Biochemist: What is the target, and how does the starting design sit on it?

The target, a bacterial acetyltransferase: MISVTQADLHNPDDGQAILTLLDEYARDPMGGGAPLDPAVRARLIDELAKRPTARVLIARDEAGPAGLAITFEGFSTFAGKPLLNLHDFMVSARCRGQGVGLRLLAALDELARSLGCCKLTLEVLEGNEAARRLYRKAGYEGYALQAEHGQAHFWQKKLEA

The starting design, an 80-residue minibinder: GKYKYTKEDIRDNVGVLSDSDAGRVLQEVLADKSLSDEEREKRILDAAKEFAEKRGLSEEDYQDLVERFKAYFKAWKEAR

This is the structural model for those sequences.
């Protein structure tokens, strides 16, 4: 039985589940292939708890944590409504192929609707065929959004020393 | 090797970490249809080396990273 709950970032069991799942995926070659940075691991849950826009979903089965979705609330100024951006998403290797990903995304839909969101957003690289396939099953699309508003590119400026 | 991935591990690996530089390079190289598999492997291993240098990984951790990337790429070729 797969359950999905919104994490309580002040609950140590939920915090540990997040760190365990995130570290598992960081070690995956598609996630970079190395453990979560120890300094990040030490502070991440406290930092997320300080952000009123941070919302985390955890999937669990009888054996423990099975999947993770980390989101941040944004806002659509022209709709006058919130949105949720799906920043990090993973299903444990232990639980792949069991519908955990779709269950997580369905729970995210319910959360977004309960908050009055007008949309969900995410970024996904073209080479991540598994995630793209899952996201399309869950109703996400990239090309229609781009066609409606023209070509959009994600740019960054790093601000660190 | 020490690591083995199945076709299902590749096909069902639905994760996204938005801030992973090495994961991003891997995904871009795998998506580039103009590359030979030999060119892909070279670029993947070059990215692993660059990542290991940026993170200050020990030689042991770097060799472990290389083994995991090679095993993943082998399984990816079989799942493709």
């Amino acid at each position: 039985m797969i359950s999905v709950t919104q994490a309580d970032l002040h609950n140590p069991d939920d915090g540990q589940a997040i760190l365990t799942l995130l570290d598992e995926y960081a070690r995956d070659p598609m996630g970079g292939g190395a453990p979560l940075d120890p300094a990040v691991r030490a502070r991440l849950i406290d930092e997320l708890a300080k952000r009123p826009t941070a919302r985390v979903l955890i999937a669990r089965d009888e054996a423990g944590p099975a999947g993770l979705a980390i989101t941040f609330e944004g806002f659509s100024t022209f709709a006058g409504k919130p949105l949720l951006n799906l920043h990090d998403f993973m299903v444990s290797a232990r639980c792949r192929g069991q519908g955990v990903g779709l269950r997580l995304l369905a729970a995210l839909d319910e959360l977004a609707r309960s908050l009055g969101c007008c949309k969900l957003t995410l970024e996904v690289l073209e080479g991540n065929e598994a995630a793209r396939r899952l996201y399309r099953k869950a109703g996400y699309e990239g090309y229609a959004l781009q066609a409606e508003h023209g070509q959009a590119h994600f740019w960054q400026k790093k601000l660190e020393a | 090797g020490k690591y083995k991935y199945t076709k299902e591990d590749i096909r069902d690996n639905v994760g996204v970490l938005s801030d992973s530089d090495a994961g991003r390079v891997l995904q871009e190289v795998l998506a580039d249809k103009s590359l030979s598999d030999e060119e892909r492997e070279k670029r993947i291993l070059d990215a692993a080396k660059e990542f290991a240098e940026k993170r200050g990984l020990s030689e042991e951790d770097y060799q472990d990273l290389v083994e995991r990337f090679k095993a993943y790429f082998k399984a990816w070729k079989e799942a493709r």

Structural biologist: Every structure and outcome here is computed, with nothing measured. The binder lays a short strand, G15 to L17, alongside target F89. Its first helix meets target R96 and R133, while the other three gather around the target stretch from R27 to D37.

Biochemist: The first step is R11→E, in helix 1. What happens?

Structural biologist: A large predicted gain, and it becomes the working design. Either residue hydrogen-bonds to target R133 through its backbone, but binder D9 now forms a salt bridge with target R96. Trading a positive charge for a negative one probably suits this arginine-bearing surface.

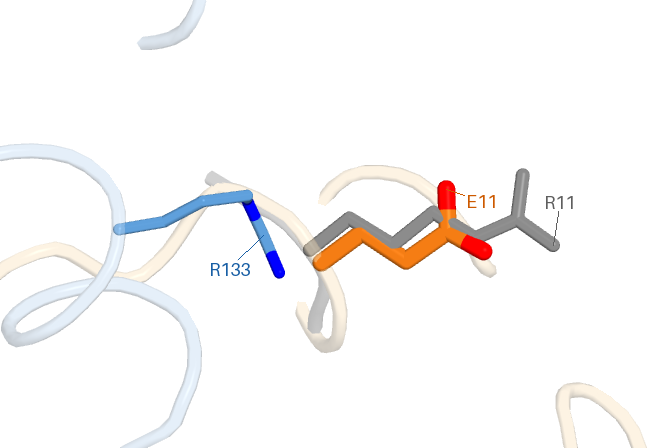
R11→E beside target R133, with the old side chain gray, the new one orange and target residues blue. Dashes in these pictures mark polar contacts in a single prediction; the discussion ignores those that don't recur across predictions.

Biochemist: And L17→A, in the strand?

Structural biologist: It ranks far worse, so leucine stays. L17 packs against target Y25, A26, G31 and D88, and with alanine no reliable binding arrangement emerges. A methyl group is presumably too small to fill that space.

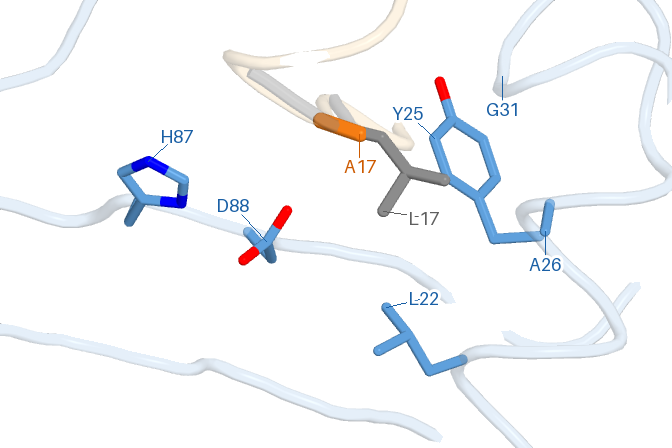
L17→A among target Y25, A26, G31 and D88.

Biochemist: What does D21→E do in helix 2?

Structural biologist: Predicted binding is improved, and the swap is kept. Both acids form a salt bridge with target K158. Glutamate's extra methylene may let it reach the lysine more comfortably.

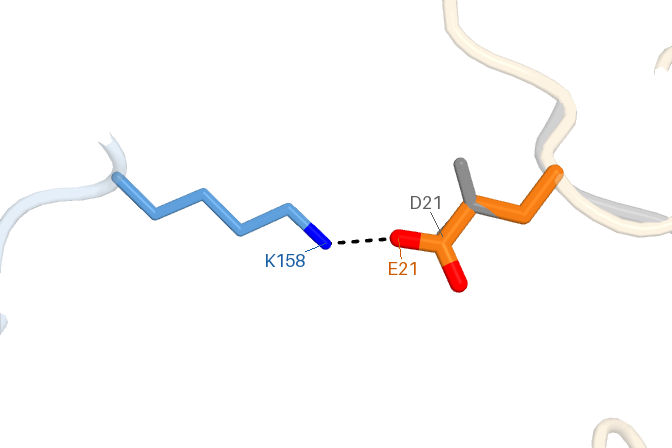
D21→E with target K158.

Biochemist: How about V29→A/E67→D/F69→H?

Structural biologist: The combination ranks better, and all three enter the working design. Binder positions 29, in helix 2, and 67, in helix 4, have no lasting target contact before or after. At 69, phenylalanine lies against target P29 and G32, while the smaller, more polar histidine keeps only P29. Binder R68 also picks up P29, and binder A31 meets target E126. No single swap can take the credit.

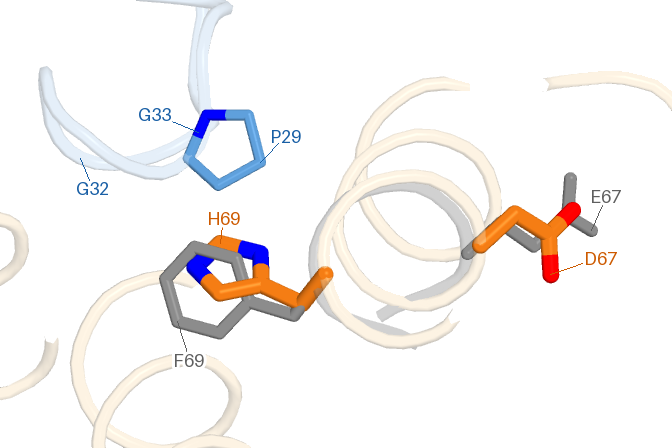
F69→H and E67→D, with target P29, G32 and G33.

Biochemist: What comes of E11→Y/G15→A/L30→V?

Structural biologist: A large predicted loss, so none is kept. Y11 retains the backbone bond to target R133 but lacks the negative charge. In the strand, G15 hydrogen-bonds to target Y25 and N128; alanine keeps the N128 bond and presses against Y25 and M90. Binder L30 only grazes target M30 and G127, and valine makes no steady contact. Binder V14 also loses its backbone pairing with target V91. Crowding at 15 is plausible, but the swaps cannot be separated.

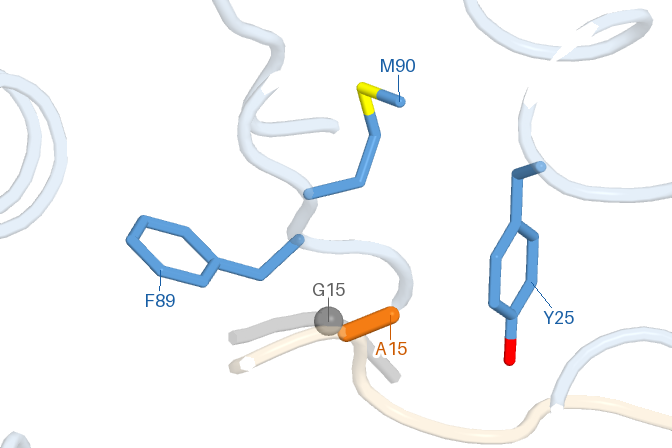
G15→A beside target Y25, F89 and M90.

Biochemist: Next is D9→N, in helix 1.

Structural biologist: Predicted binding is reduced, and aspartate remains. The salt bridge to target R96 gives way to hydrogen bonds with target A93 and R96. Since the two side chains are nearly the same size, the charge is probably what counts.

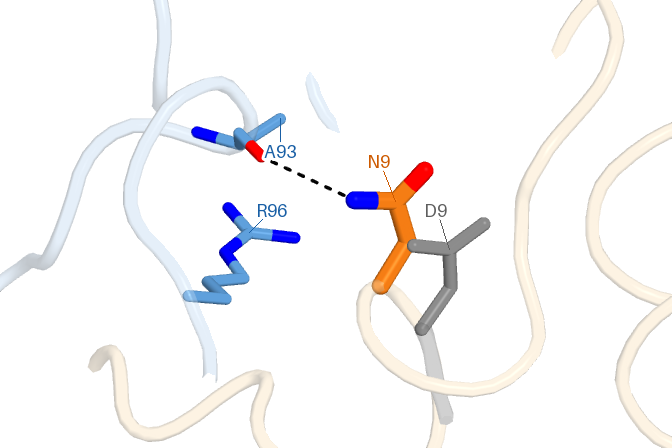
D9→N near target A93 and R96.

Biochemist: How does R55→I fare in helix 3?

Structural biologist: It ranks far worse and is dropped. Arginine hydrogen-bonds to the backbone of target P35 and forms a salt bridge with target D37. Isoleucine touches both but can supply neither interaction, which suggests this loop needs a charged hydrogen-bond donor.

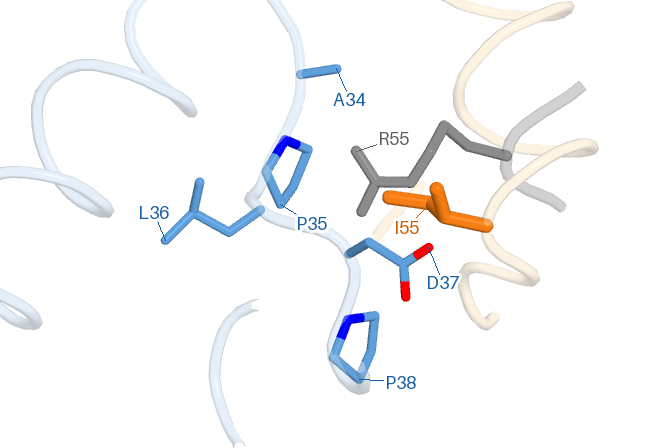
R55→I along the target stretch from A34 to P38.

Biochemist: Back in the strand, what about V16→R?

Structural biologist: That is a predicted loss, so valine stays. Arginine preserves the backbone pairing with target F89 and the packing on Y135, and adds hydrogen bonds to the backbones of target L86, H87 and E123. However, binder V14 loses its pairing with target V91, and binder D19 its bond to H87. Accommodating a long, charged side chain may cost more than the new bonds return.

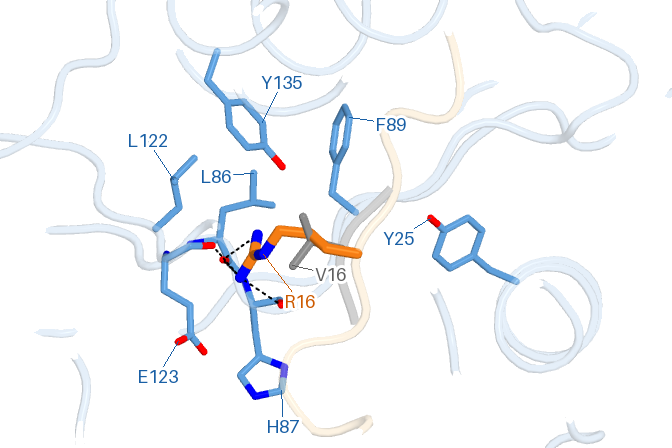
V16→R among target L86, H87, F89, E123 and Y135.

Biochemist: And V14→R/L30→F/H69→F?

Structural biologist: Predicted binding is sharply reduced, with no dependable model of the complex, and the set is discarded. In the working design, V14 sits just before the strand, against hydrophobic target F89, V91, A130 and L134. Arginine there is my chief suspect, because burying a charge is costly. Still, a bulkier residue at the barely engaged position 30, or restoring phenylalanine beside target P29, could contribute.

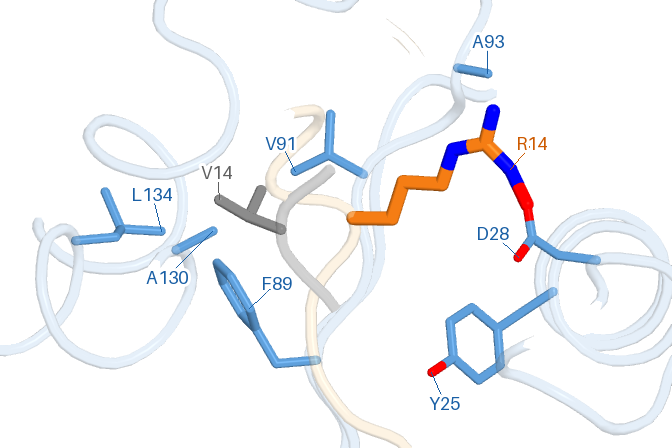
V14→R with target F89, V91, A130 and L134.

Biochemist: What does N13→F do in that same loop?

Structural biologist: It ranks far worse, leaving asparagine in place. N13 hydrogen-bonds to target D28 and R96. Phenylalanine packs against those residues plus target Y25 and M30, but its ring cannot make the bonds, and neighboring V14 loses contact with target F89 and its pairing with V91. The site appears to favor a small polar group.

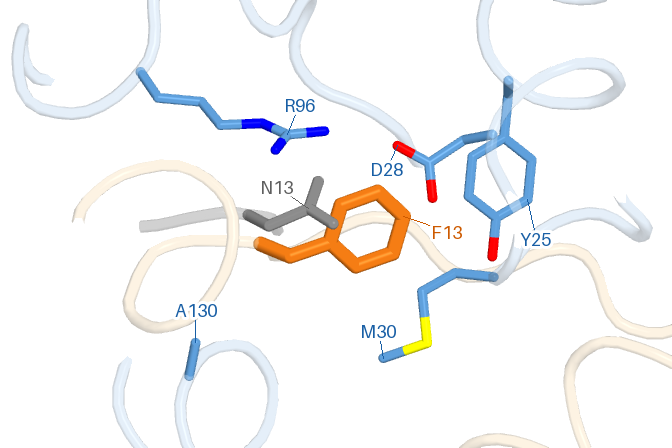
N13→F among target Y25, D28, M30 and R96.

Biochemist: Then Q27→Y, in helix 2?

Structural biologist: A large predicted loss, and it is not adopted. Glutamine hydrogen-bonds to the backbone of target M30 while packing against M30, L125, G127 and N128. Tyrosine keeps those neighbors but bonds to N128 instead, and binder L17 loses touch with target A26 and G31. The bond to M30 may help seat the binder.

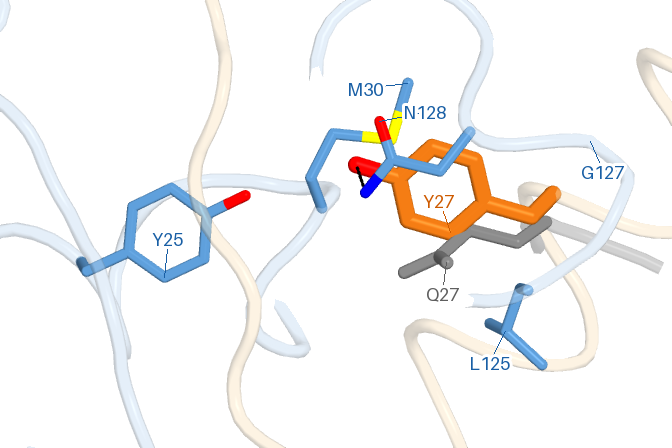
Q27→Y between target M30, L125, G127 and N128.

Biochemist: What about Y72→I, in helix 4?

Structural biologist: It ranks far worse, so tyrosine is retained. Its ring lies against target P29 and M30, and with isoleucine the complex cannot be modelled with confidence. Proline and methionine both pack well against aromatic faces, which a shorter, branched side chain probably cannot imitate.

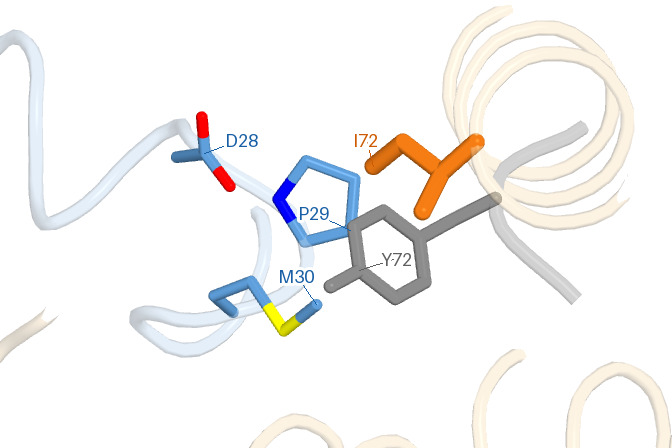
Y72→I beside target D28, P29 and M30.

Biochemist: How does D12→N/S20→F/D61→Q turn out?

Structural biologist: Predicted binding drops steeply, no trustworthy arrangement is found, and none carries forward. In the working design, D12 in helix 1 rests against target R96, loop residue S20 hydrogen-bonds to the backbone of target G31, and D61 in helix 4 touches target P35. Phenylalanine removes the serine hydroxyl and may not fit, but two negative charges disappear as well, so the cause is unresolved.

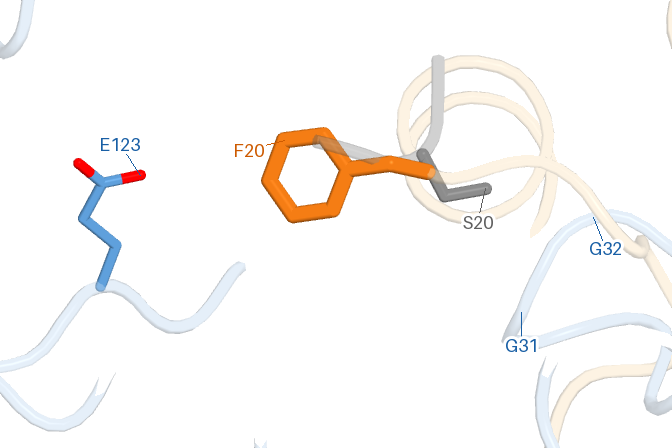
S20→F, laid onto the working design's pose, with target G31, G32 and E123.

Biochemist: What happens with Q27→E?

Structural biologist: This ranks far worse, and glutamine stays. Glutamate has almost the same shape and packs against the same target residues, yet the bond to the M30 backbone disappears. Glutamine's amide can donate a hydrogen bond, whereas a carboxylate cannot. Tyrosine loses that bond too, which supports its importance.

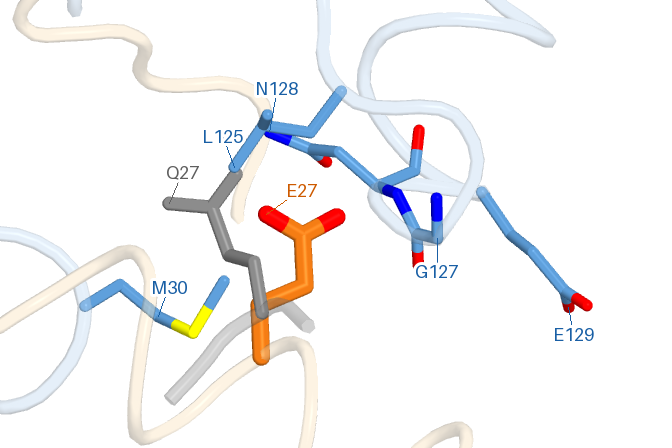
Q27→E near target M30, L125, G127 and N128.

Biochemist: And next door, L26→W?

Structural biologist: The result is a large predicted loss, so leucine is kept. It packs against target P29, and tryptophan extends that contact to M30. Elsewhere, binder D9 loses its salt bridge to target R96, and binder L17 its contact with target G31. The bulky ring may shift the binder's seating.

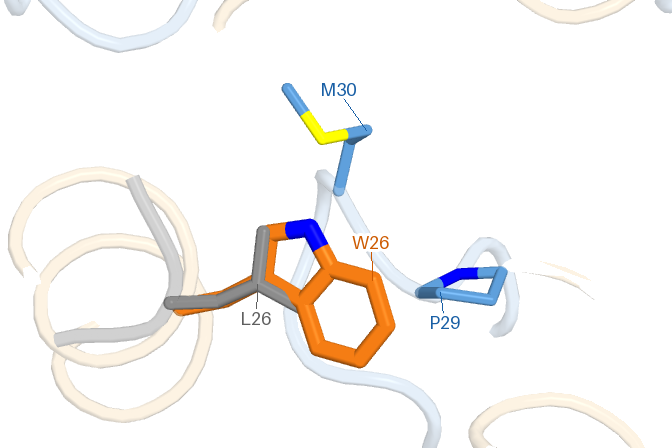
L26→W against target P29 and M30.

Biochemist: What does D19→K do, in the loop after the strand?

Structural biologist: Predicted binding is greatly reduced, and the swap is rejected. Aspartate hydrogen-bonds to target H87, which lysine scarcely reaches. Binder V14 again loses its pairing with target V91. A short hydrogen-bond acceptor seems to suit this histidine better than a long, positive side chain.

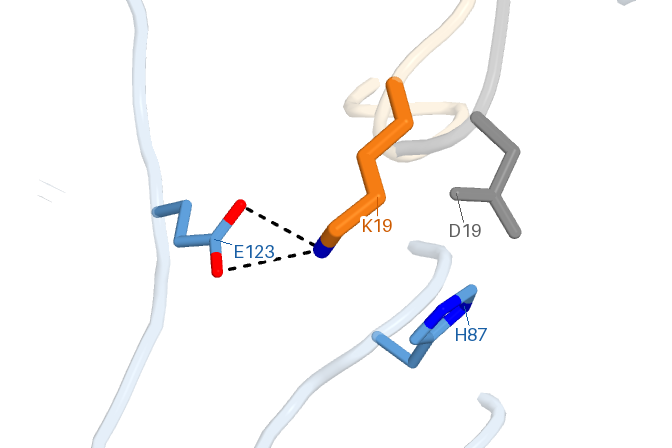
D19→K near target H87 and E123.

Biochemist: Which design comes out best overall?

Structural biologist: The one carrying R11→E/D21→E/V29→A/E67→D/F69→H. It ranks far better than the start, and its predicted interface is confident.

Its sequence: GKYKYTKEDIEDNVGVLSDSEAGRVLQEALADKSLSDEEREKRILDAAKEFAEKRGLSEEDYQDLVDRHKAYFKAWKEAR

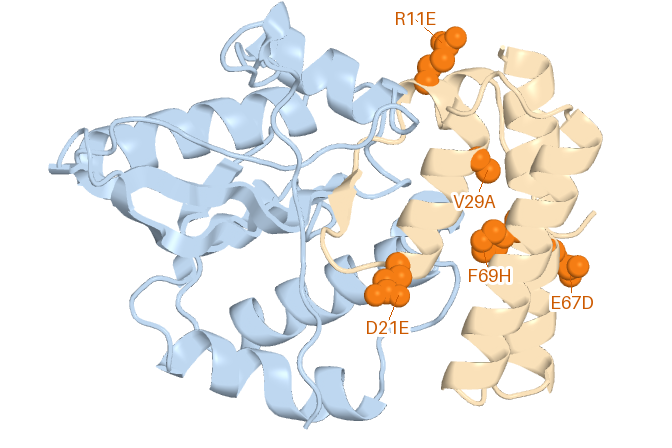
The final complex, with the target pale blue, the binder pale orange and side chains that differ from the start as orange spheres.

Biochemist: So what does this target want from a binder?

Structural biologist: The predictions favor a closely fitted strand region, with binder V14 and V16 pairing with the backbones of target V91 and F89, and L17 filling the space by target Y25 and A26. Many poorer variants lose the pairing with V91. Against target P29, they favor leucine at binder position 26 and an aromatic ring at 72.

Around that core, they favor matched polar partners: binder D9 and E11 near target R96 and R133, E21 for target K158, and R55 for target D37. Binder N13, D19 and Q27 supply hydrogen bonds to target D28 and R96, H87, and the M30 backbone, respectively.

They disfavor shrinking L17, removing those charges or hydrogen bonds, and putting bulkier side chains at binder positions 13, 16, 26 or 27, even when doing so adds contacts. Keeping G15, S20 and the V14 side chain looks prudent, though each is changed only alongside other swaps.